A lone phenylalanine stood out from a helical surface rich in glutamates on the target, subunit IIA of a PTS lactose/cellobiose transporter from Entomospira. The binder was a nanobody. Nothing was tested at the bench: all structures and binding effects are computed predictions.

Target: MSEELNLEEAIFTIIASAGEARGKVFEAMSLAEAGKIGEAKARYAEADTELHAAHKIQTGFIQQESGGNPVEISMLFLHAQDHLMTAISEKALTEKIINLHAKVADLDARLRALEGK

Starting nanobody: QVQLVESGGGLVQAGGSLRLSCAASGFTSSIRVAWWYRQAPGKEREWVAAITIRSGLTWYADSVKGRFTISRDNAKNTVYLQMNSLKPEDTAVYYCNVTVPSGSGSLERYWGQGTQVTVSA

The predicted pose of the binder on its target:
Amino acid sequence: MSEELNLEEAIFTIIASAGEARGKVFEAMSLAEAGKIGEAKARYAEADTELHAAHKIQTGFIQQESGGNPVEISMLFLHAQDHLMTAISEKALTEKIINLHAKVADLDARLRALEGK
Amino acid sequence: QVQLVESGGGLVQAGGSLRLSCAASGFTSSIRVAWWYRQAPGKEREWVAAITIRSGLTWYADSVKGRFTISRDNAKNTVYLQMNSLKPEDTAVYYCNVTVPSGSGSLERYWGQGTQVTVSA
């Protein structure tokens, strides 16, 4: 059973999970740049799972407060949201970058076959 | 089986130092956040320090800033709390807590048994 997080605990946990996702996204891009497309896609899927976890913490906190208390917005809460949104944007772009590298790897392989004969 | 084991507590005179350790074992997923909490007699449990395991970002309660340092050794799956310039009001049971993914979209928290820190005047 998960324990309740107060606002500060949730904020810091969201920052940690968003940072984890961003790290995995950059690792996926590095793998794609190295032509390791299957590994890149696997790491990308891990980042997607991590972003879902971060979003669920936020949703769970909102549900805890839904009993008539408005959500209090602080600068620290805004900062956590900024980390989450940045990671989401980077993930979306990374999917396209991985697909581009997959095409480059295919074209490179076809070119090398032509050059080797 | 998941387990957190704290160690390093004890009796120390005011102005002294202690280093707490929290050894984690049995986790199938990597820890995202580690925390140190404390509970003094008659008071509610409160967090005093936190660290993000991947990136090493740290956060401290105002009452311990500049005196306590949280750190981790990812190779040993261990989290530390270096406590310097200890005061009698730091007397408490200190607990380790970690946040770990349990599946898509969920995080779970685990607690250690605690270690007593007593600071004499």

Numbering runs sequentially along each chain, without an antibody scheme. At the start, the nanobody's Trp35, Ala50 and Trp59 lay against that phenylalanine, the target's Phe12.

## Round 1: L107F

The binder's Leu107, in CDR3, rested on the target's Ile57. With phenylalanine there, the modelled interface improved, and this design became the current lead. The ring kept Ile57 and also reached the target's Thr13, Ser17 and Ala53, probably covering more of this uncharged patch.

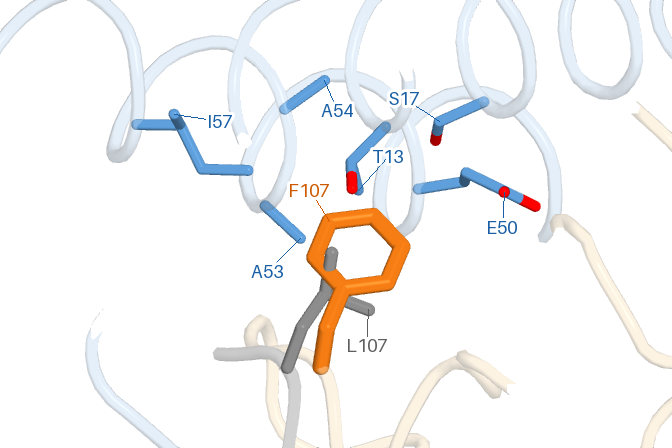
L107F near the target's Thr13, Ser17, Ala53 and Ile57, with the old side chain gray, the new one orange and target residues blue. Only one of the repeated predictions is pictured each time, with dashes for its possible hydrogen bonds; a bond that most other predictions lack is treated as absent in the text.

## Round 2: L57I and P101S

In CDR2, Leu57 grazed the target's Ile15, while Pro101 in CDR3 had no lasting partner. The pair of changes was predicted to strengthen binding, and both were kept. The binder's Ile57 met the target's Phe12, and Ser101 hydrogen-bonded to its Glu50, which proline's side chain cannot do. Either contact might have helped.

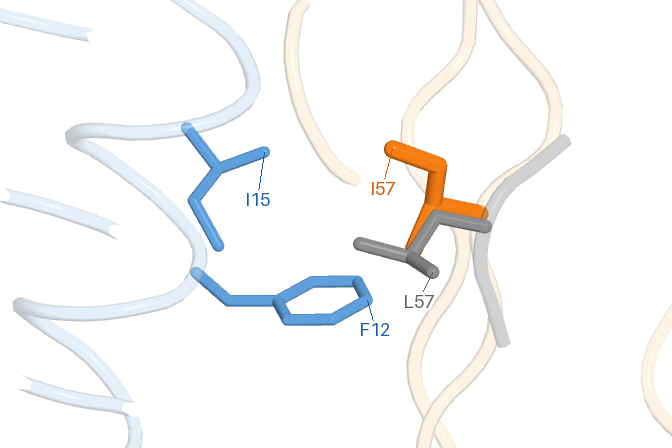
L57I beside the target's Phe12 and Ile15.

## Round 3: G105R and R109T

Both positions lie in CDR3. Gly105 skimmed the target's Thr49, Ala53 and Lys56; Arg109 lay on its Leu5 and formed a salt bridge with Glu9. The modelled interface deteriorated, and the current lead stood. Arg105 gained the target's Asp48, His52 and Lys56, but Thr109 lost the bridge, and framework Trp47 lost a hydrogen bond to the target's Glu8. The new contacts apparently did not repay these losses.

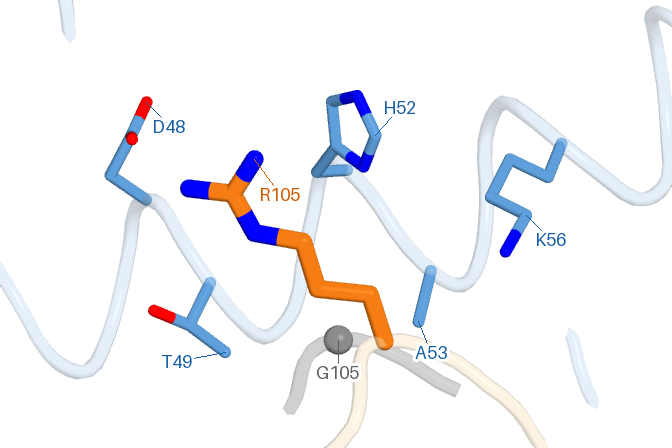
G105R near the target's Asp48, His52 and Lys56.

## Round 4: R32Y and R54K

Arg32 in CDR1 formed salt bridges with the target's Glu20 and Glu50, though close to its positive Lys24. Arg54 in CDR2 bridged to Glu20 and Glu27. Replacing both was predicted to weaken binding greatly, so neither change was kept. Tyr32 packed against the target and the binder's Ser30 gained a hydrogen bond, but Lys54 made only glancing contact and Ser101 lost its bond. Lysine preserved the charge without the bridges, perhaps because it lacks arginine's broad hydrogen-bonding head.

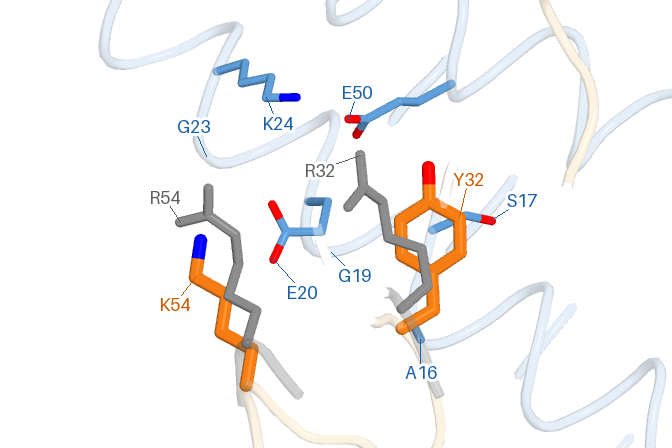
R32Y and R54K around the target's Glu20, Lys24 and Glu50.

## Round 5: I57L

This reversal removed the binder's Ile57, which touched the target's Phe12. Predicted binding was essentially unchanged, and isoleucine stayed. Leucine again just brushed the target's Ile15. Since either isomer served, round 2's gain probably came from Ser101.

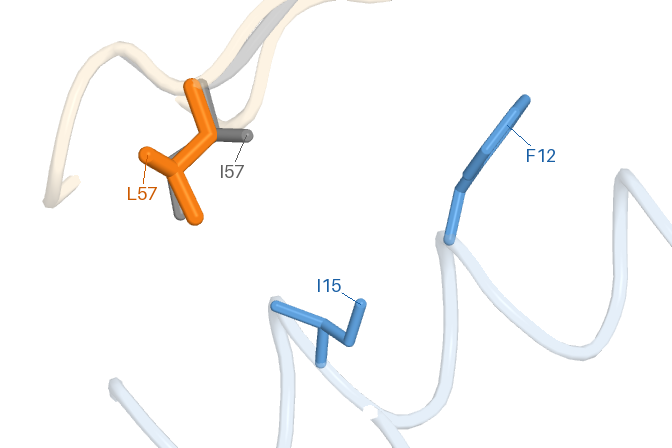
I57L beside the target's Phe12 and Ile15.

## Round 6: R32L and R54V

The two arginines bridging to the target's Glu20, Glu27 and Glu50 gave way to hydrocarbon side chains. The modelled interface deteriorated sharply, and the arginines stayed. Leu32 lay on the target's Ser17 and Glu20, Val54 hardly reached Glu20, and Ser101 lost its bond. The acidic patch was probably left short of polar partners.

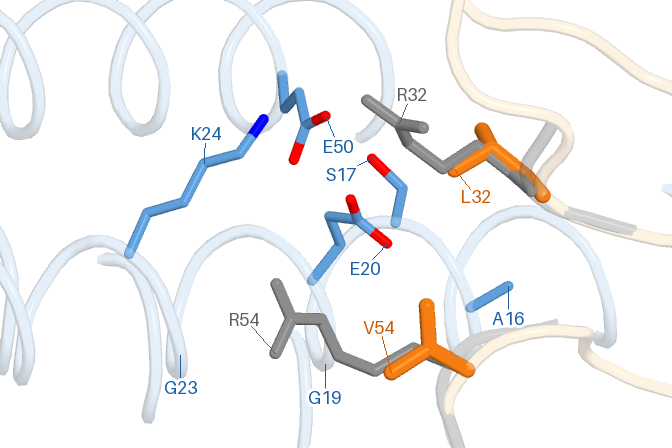
R32L and R54V near the target's Ser17, Glu20 and Glu50.

## Round 7: S106P and F107S

In CDR3, Ser106 grazed the target's Ala53, and Phe107 covered the patch from Thr13 to Ile57. These changes were predicted to weaken binding and were dropped. Pro106 found no stable partner, Ser107 scarcely reached the target's Ile57, and Ser101's bond disappeared. Lost ring packing, a stiffened loop, or both could account for this.

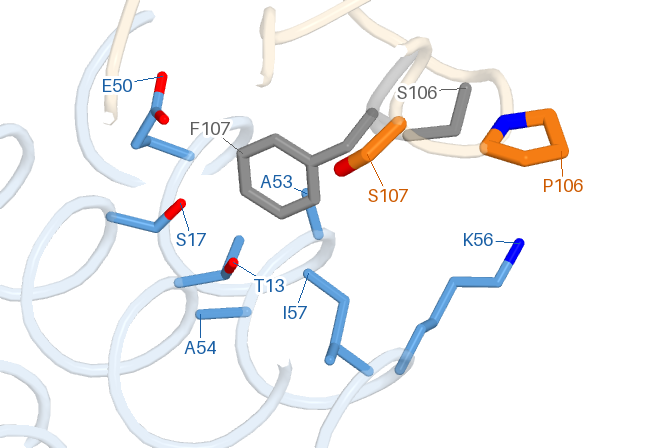
S106P and F107S facing the target's Thr13, Ala53 and Ile57.

## Round 8: R32Y and T52S

Arg32 still paired with the target's Glu20 and Glu50, while Thr52 in CDR2 lay on its Phe12 and Ala16. The modelled interface improved, making this the current lead. Tyr32 packed along the target's Ser17, Glu20, Glu50 and Ala53 and hydrogen-bonded to Glu50; Ser52 retained Ala16. The binder's Ser30 now bonded to the target's Glu20 and Lys24, although Phe107 gave up part of its patch.

Tyrosine may have suited this spot by satisfying a carboxylate without placing positive charge near Lys24. The contrast with round 4 cast suspicion on R54K, though T52S also distinguished the two designs.

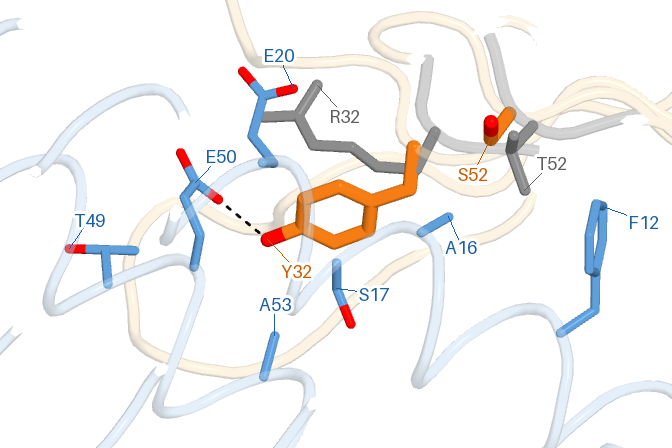
R32Y and T52S near the target's Ala16, Glu20 and Glu50.

## Round 9: W35F and F107M

Trp35 in CDR1 lay against the target's Glu9 and Phe12, and Phe107 now touched its Leu5 and Ile57. Predicted binding weakened severely, and both changes were discarded. The nanobody could not be placed reliably, so contacts offered no explanation. Reducing two aromatic surfaces at once may have removed too much packing.

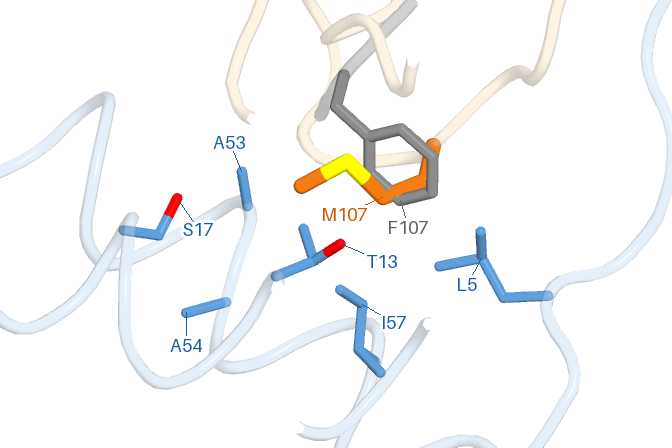
F107M with the target's Leu5, Ala53 and Ile57.

## Round 10: Y32F

This change removed only the hydroxyl of the binder's Tyr32, the group bonded to the target's Glu50. The modelled interface deteriorated markedly, so tyrosine remained. Phe32 kept the target's Ser17 and Glu20 but lost Glu50 and Ala53, and Ser30 lost both its hydrogen bonds. The hydroxyl appeared to hold the ring, and with it this stretch of CDR1, in position.

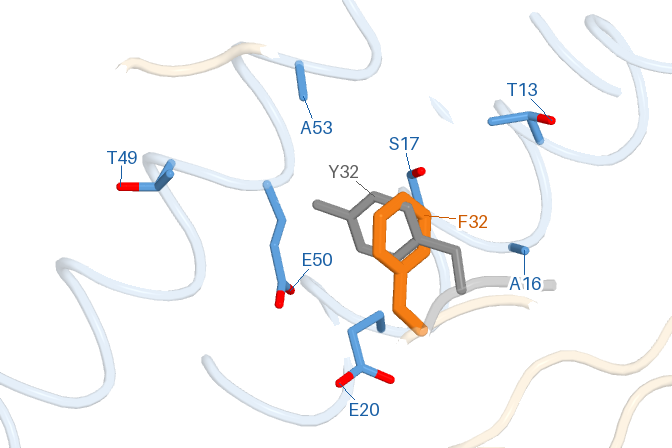
Y32F among the target's Ser17, Glu20, Glu50 and Ala53.

## Round 11: S52Y and W59F

In CDR2, Ser52 sat on the target's Ala16 and Trp59 on its Phe12. Together the changes were predicted to weaken binding drastically, and neither was retained. No dependable pose emerged. Tyrosine may have crowded Ala16, or the smaller ring may have covered Phe12 poorly.

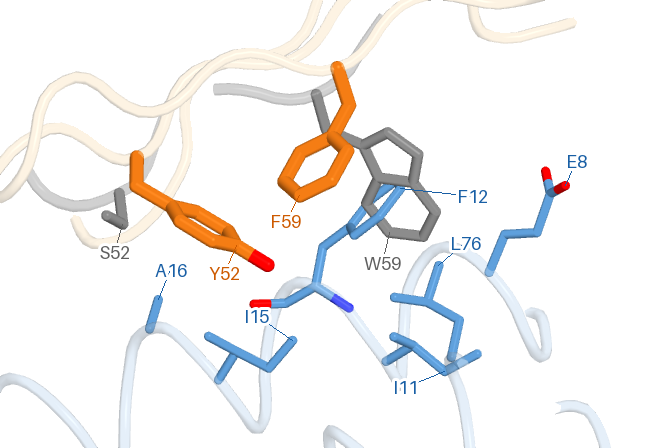
S52Y and W59F near the target's Phe12 and Ala16.

## Round 12: I57N and S106R

The binder's Ile57 now only brushed the target's Ile15, while Ser106 hydrogen-bonded to the target's Lys56. A steep deterioration of the modelled interface left the current lead in place. Asn57 made no consistent contact, and Arg106 set its positive charge beside Lys56. Repulsion plausibly contributed, and the binder's Tyr32, Ser52 and Ser101 each lost a contact.

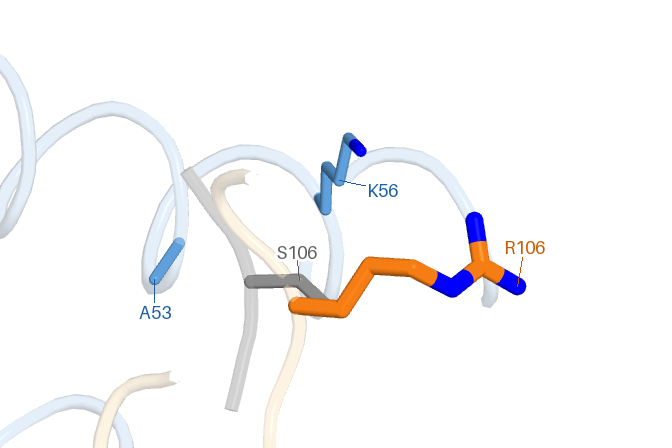
S106R beside the target's Ala53 and Lys56.

## Round 13: G103N

Gly103 in CDR3 lightly touched the target's Thr49. Asparagine was predicted to weaken binding and was not adopted. It made the same faint contact, so the contacts did not explain the result; the loop may have needed glycine's flexibility.

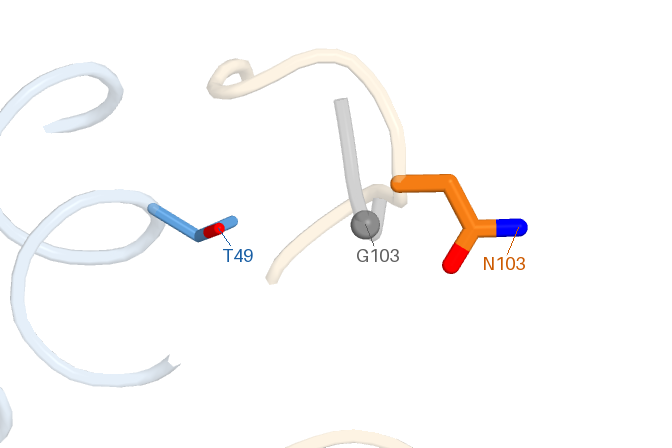
G103N near the target's Thr49.

## Round 14: S101D

The binder's Ser101 hydrogen-bonded to the target's Glu50. With aspartate, the modelled interface deteriorated badly, and serine was retained. The pose became uncertain, but a likely cause was that a carboxylate facing Glu50 replaced a hydrogen-bond donor with a repelling charge.

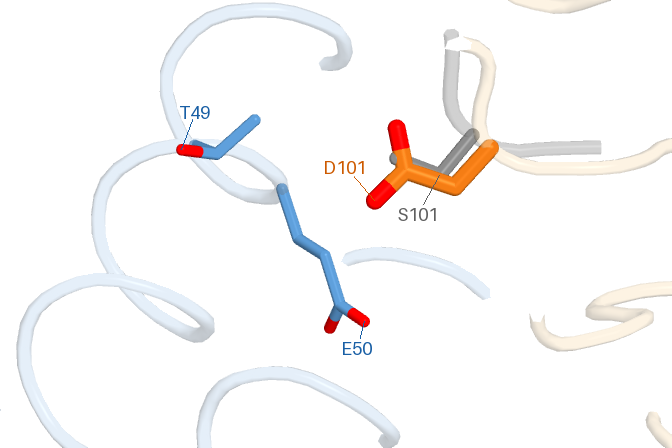
S101D beside the target's Thr49 and Glu50.

## Round 15: W59Y and S101Q

The binder's Trp59 lay on the target's Phe12, and Ser101 bonded to its Glu50. Predicted binding weakened greatly, and the current lead was unchanged. Tyr59 kept Phe12 and added the target's Leu76, while Gln101 lay against Glu50 and Ala53 without the hydrogen bond. Ser52 and Phe107 gained packing, but Ser30 and Tyr32 lost contacts. Extra packing seemingly could not replace the polar network.

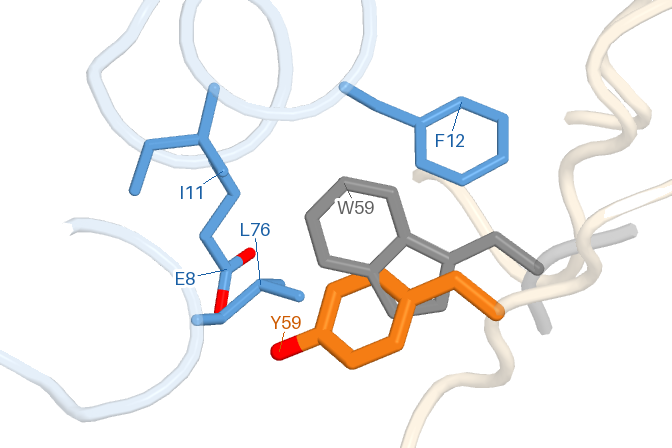
W59Y near the target's Phe12 and Leu76.

## Round 16: S30Y and Y32N

In CDR1, Ser30 bonded to the target's Glu20 and Lys24, and Tyr32 spanned its Ser17, Glu20, Glu50 and Ala53. The modelled interface deteriorated substantially, and both changes were set aside. Tyr30 merely grazed the target's Glu46. Asn32 touched Ala16 and bonded to Ser17 and Glu50, but lacked the ring's broad packing. Neither residue held Glu20, which may explain the loss.

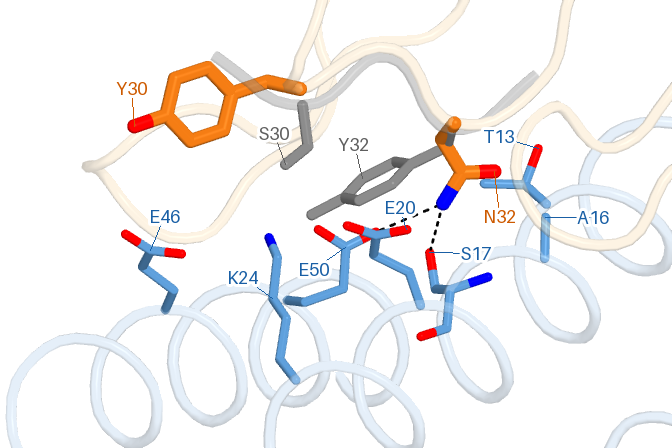
S30Y and Y32N around the target's Glu20, Lys24 and Glu50.

## Round 17: T58G

Thr58 in CDR2 had no persistent contact with the target. Glycine was predicted to weaken binding considerably, so threonine stayed. Gly58 had no partner either, and a new contact between framework Trp111 and the target's Met1 did not explain the decline. Glycine may have loosened the strand carrying Trp59.

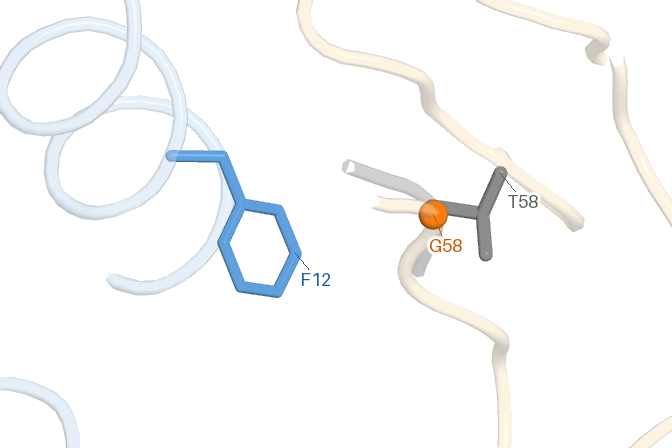
T58G with the target's Phe12.

## What the target asked of a binder

The best design was the one from round 8, carrying R32Y, T52S, L57I, P101S and L107F. Its modelled interface was far better than the starting one, though predicted with only moderate confidence.

Final nanobody: QVQLVESGGGLVQAGGSLRLSCAASGFTSSIYVAWWYRQAPGKEREWVAAISIRSGITWYADSVKGRFTISRDNAKNTVYLQMNSLKPEDTAVYYCNVTVSSGSGSFERYWGQGTQVTVSA

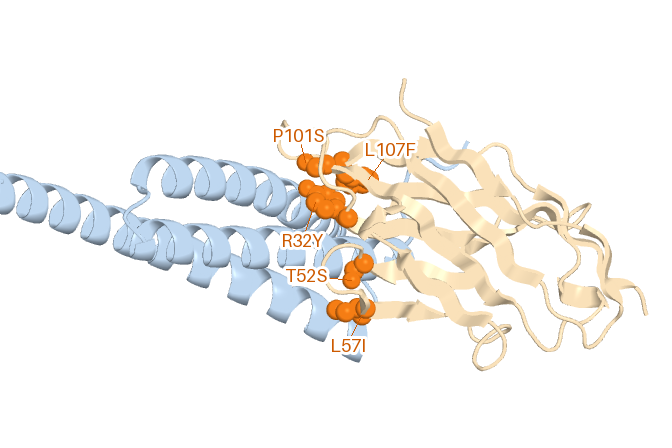
The final complex, with the target pale blue, the binder pale orange and the side chains changed from the start as orange spheres.

The predictions favored aromatic packing combined with well-placed polar groups. The binder's Trp35 and Trp59 covered the target's Phe12, Phe107 met its Leu5 and Ile57, and small Ser52 fitted against Ala16. Framework Tyr37 and Trp47 bonded to the target's Glu9 and Glu8. The acidic patch was best served by Arg54 bridging Glu20 and Glu27, hydroxyls at binder positions 32 and 101 for Glu50, and Ser30 linking Glu20 with Lys24. Binder position 57 accepted either leucine or isoleucine.

Single changes argued against removing Tyr32's hydroxyl, placing an acid at 101, or replacing Gly103 with asparagine or Thr58 with glycine. Less directly, paired changes argued against losing Arg54 or Arg109, shrinking the aromatic residues, adding bulk at 30 or 52, and setting a positive charge at 106 beside the target's Lys56.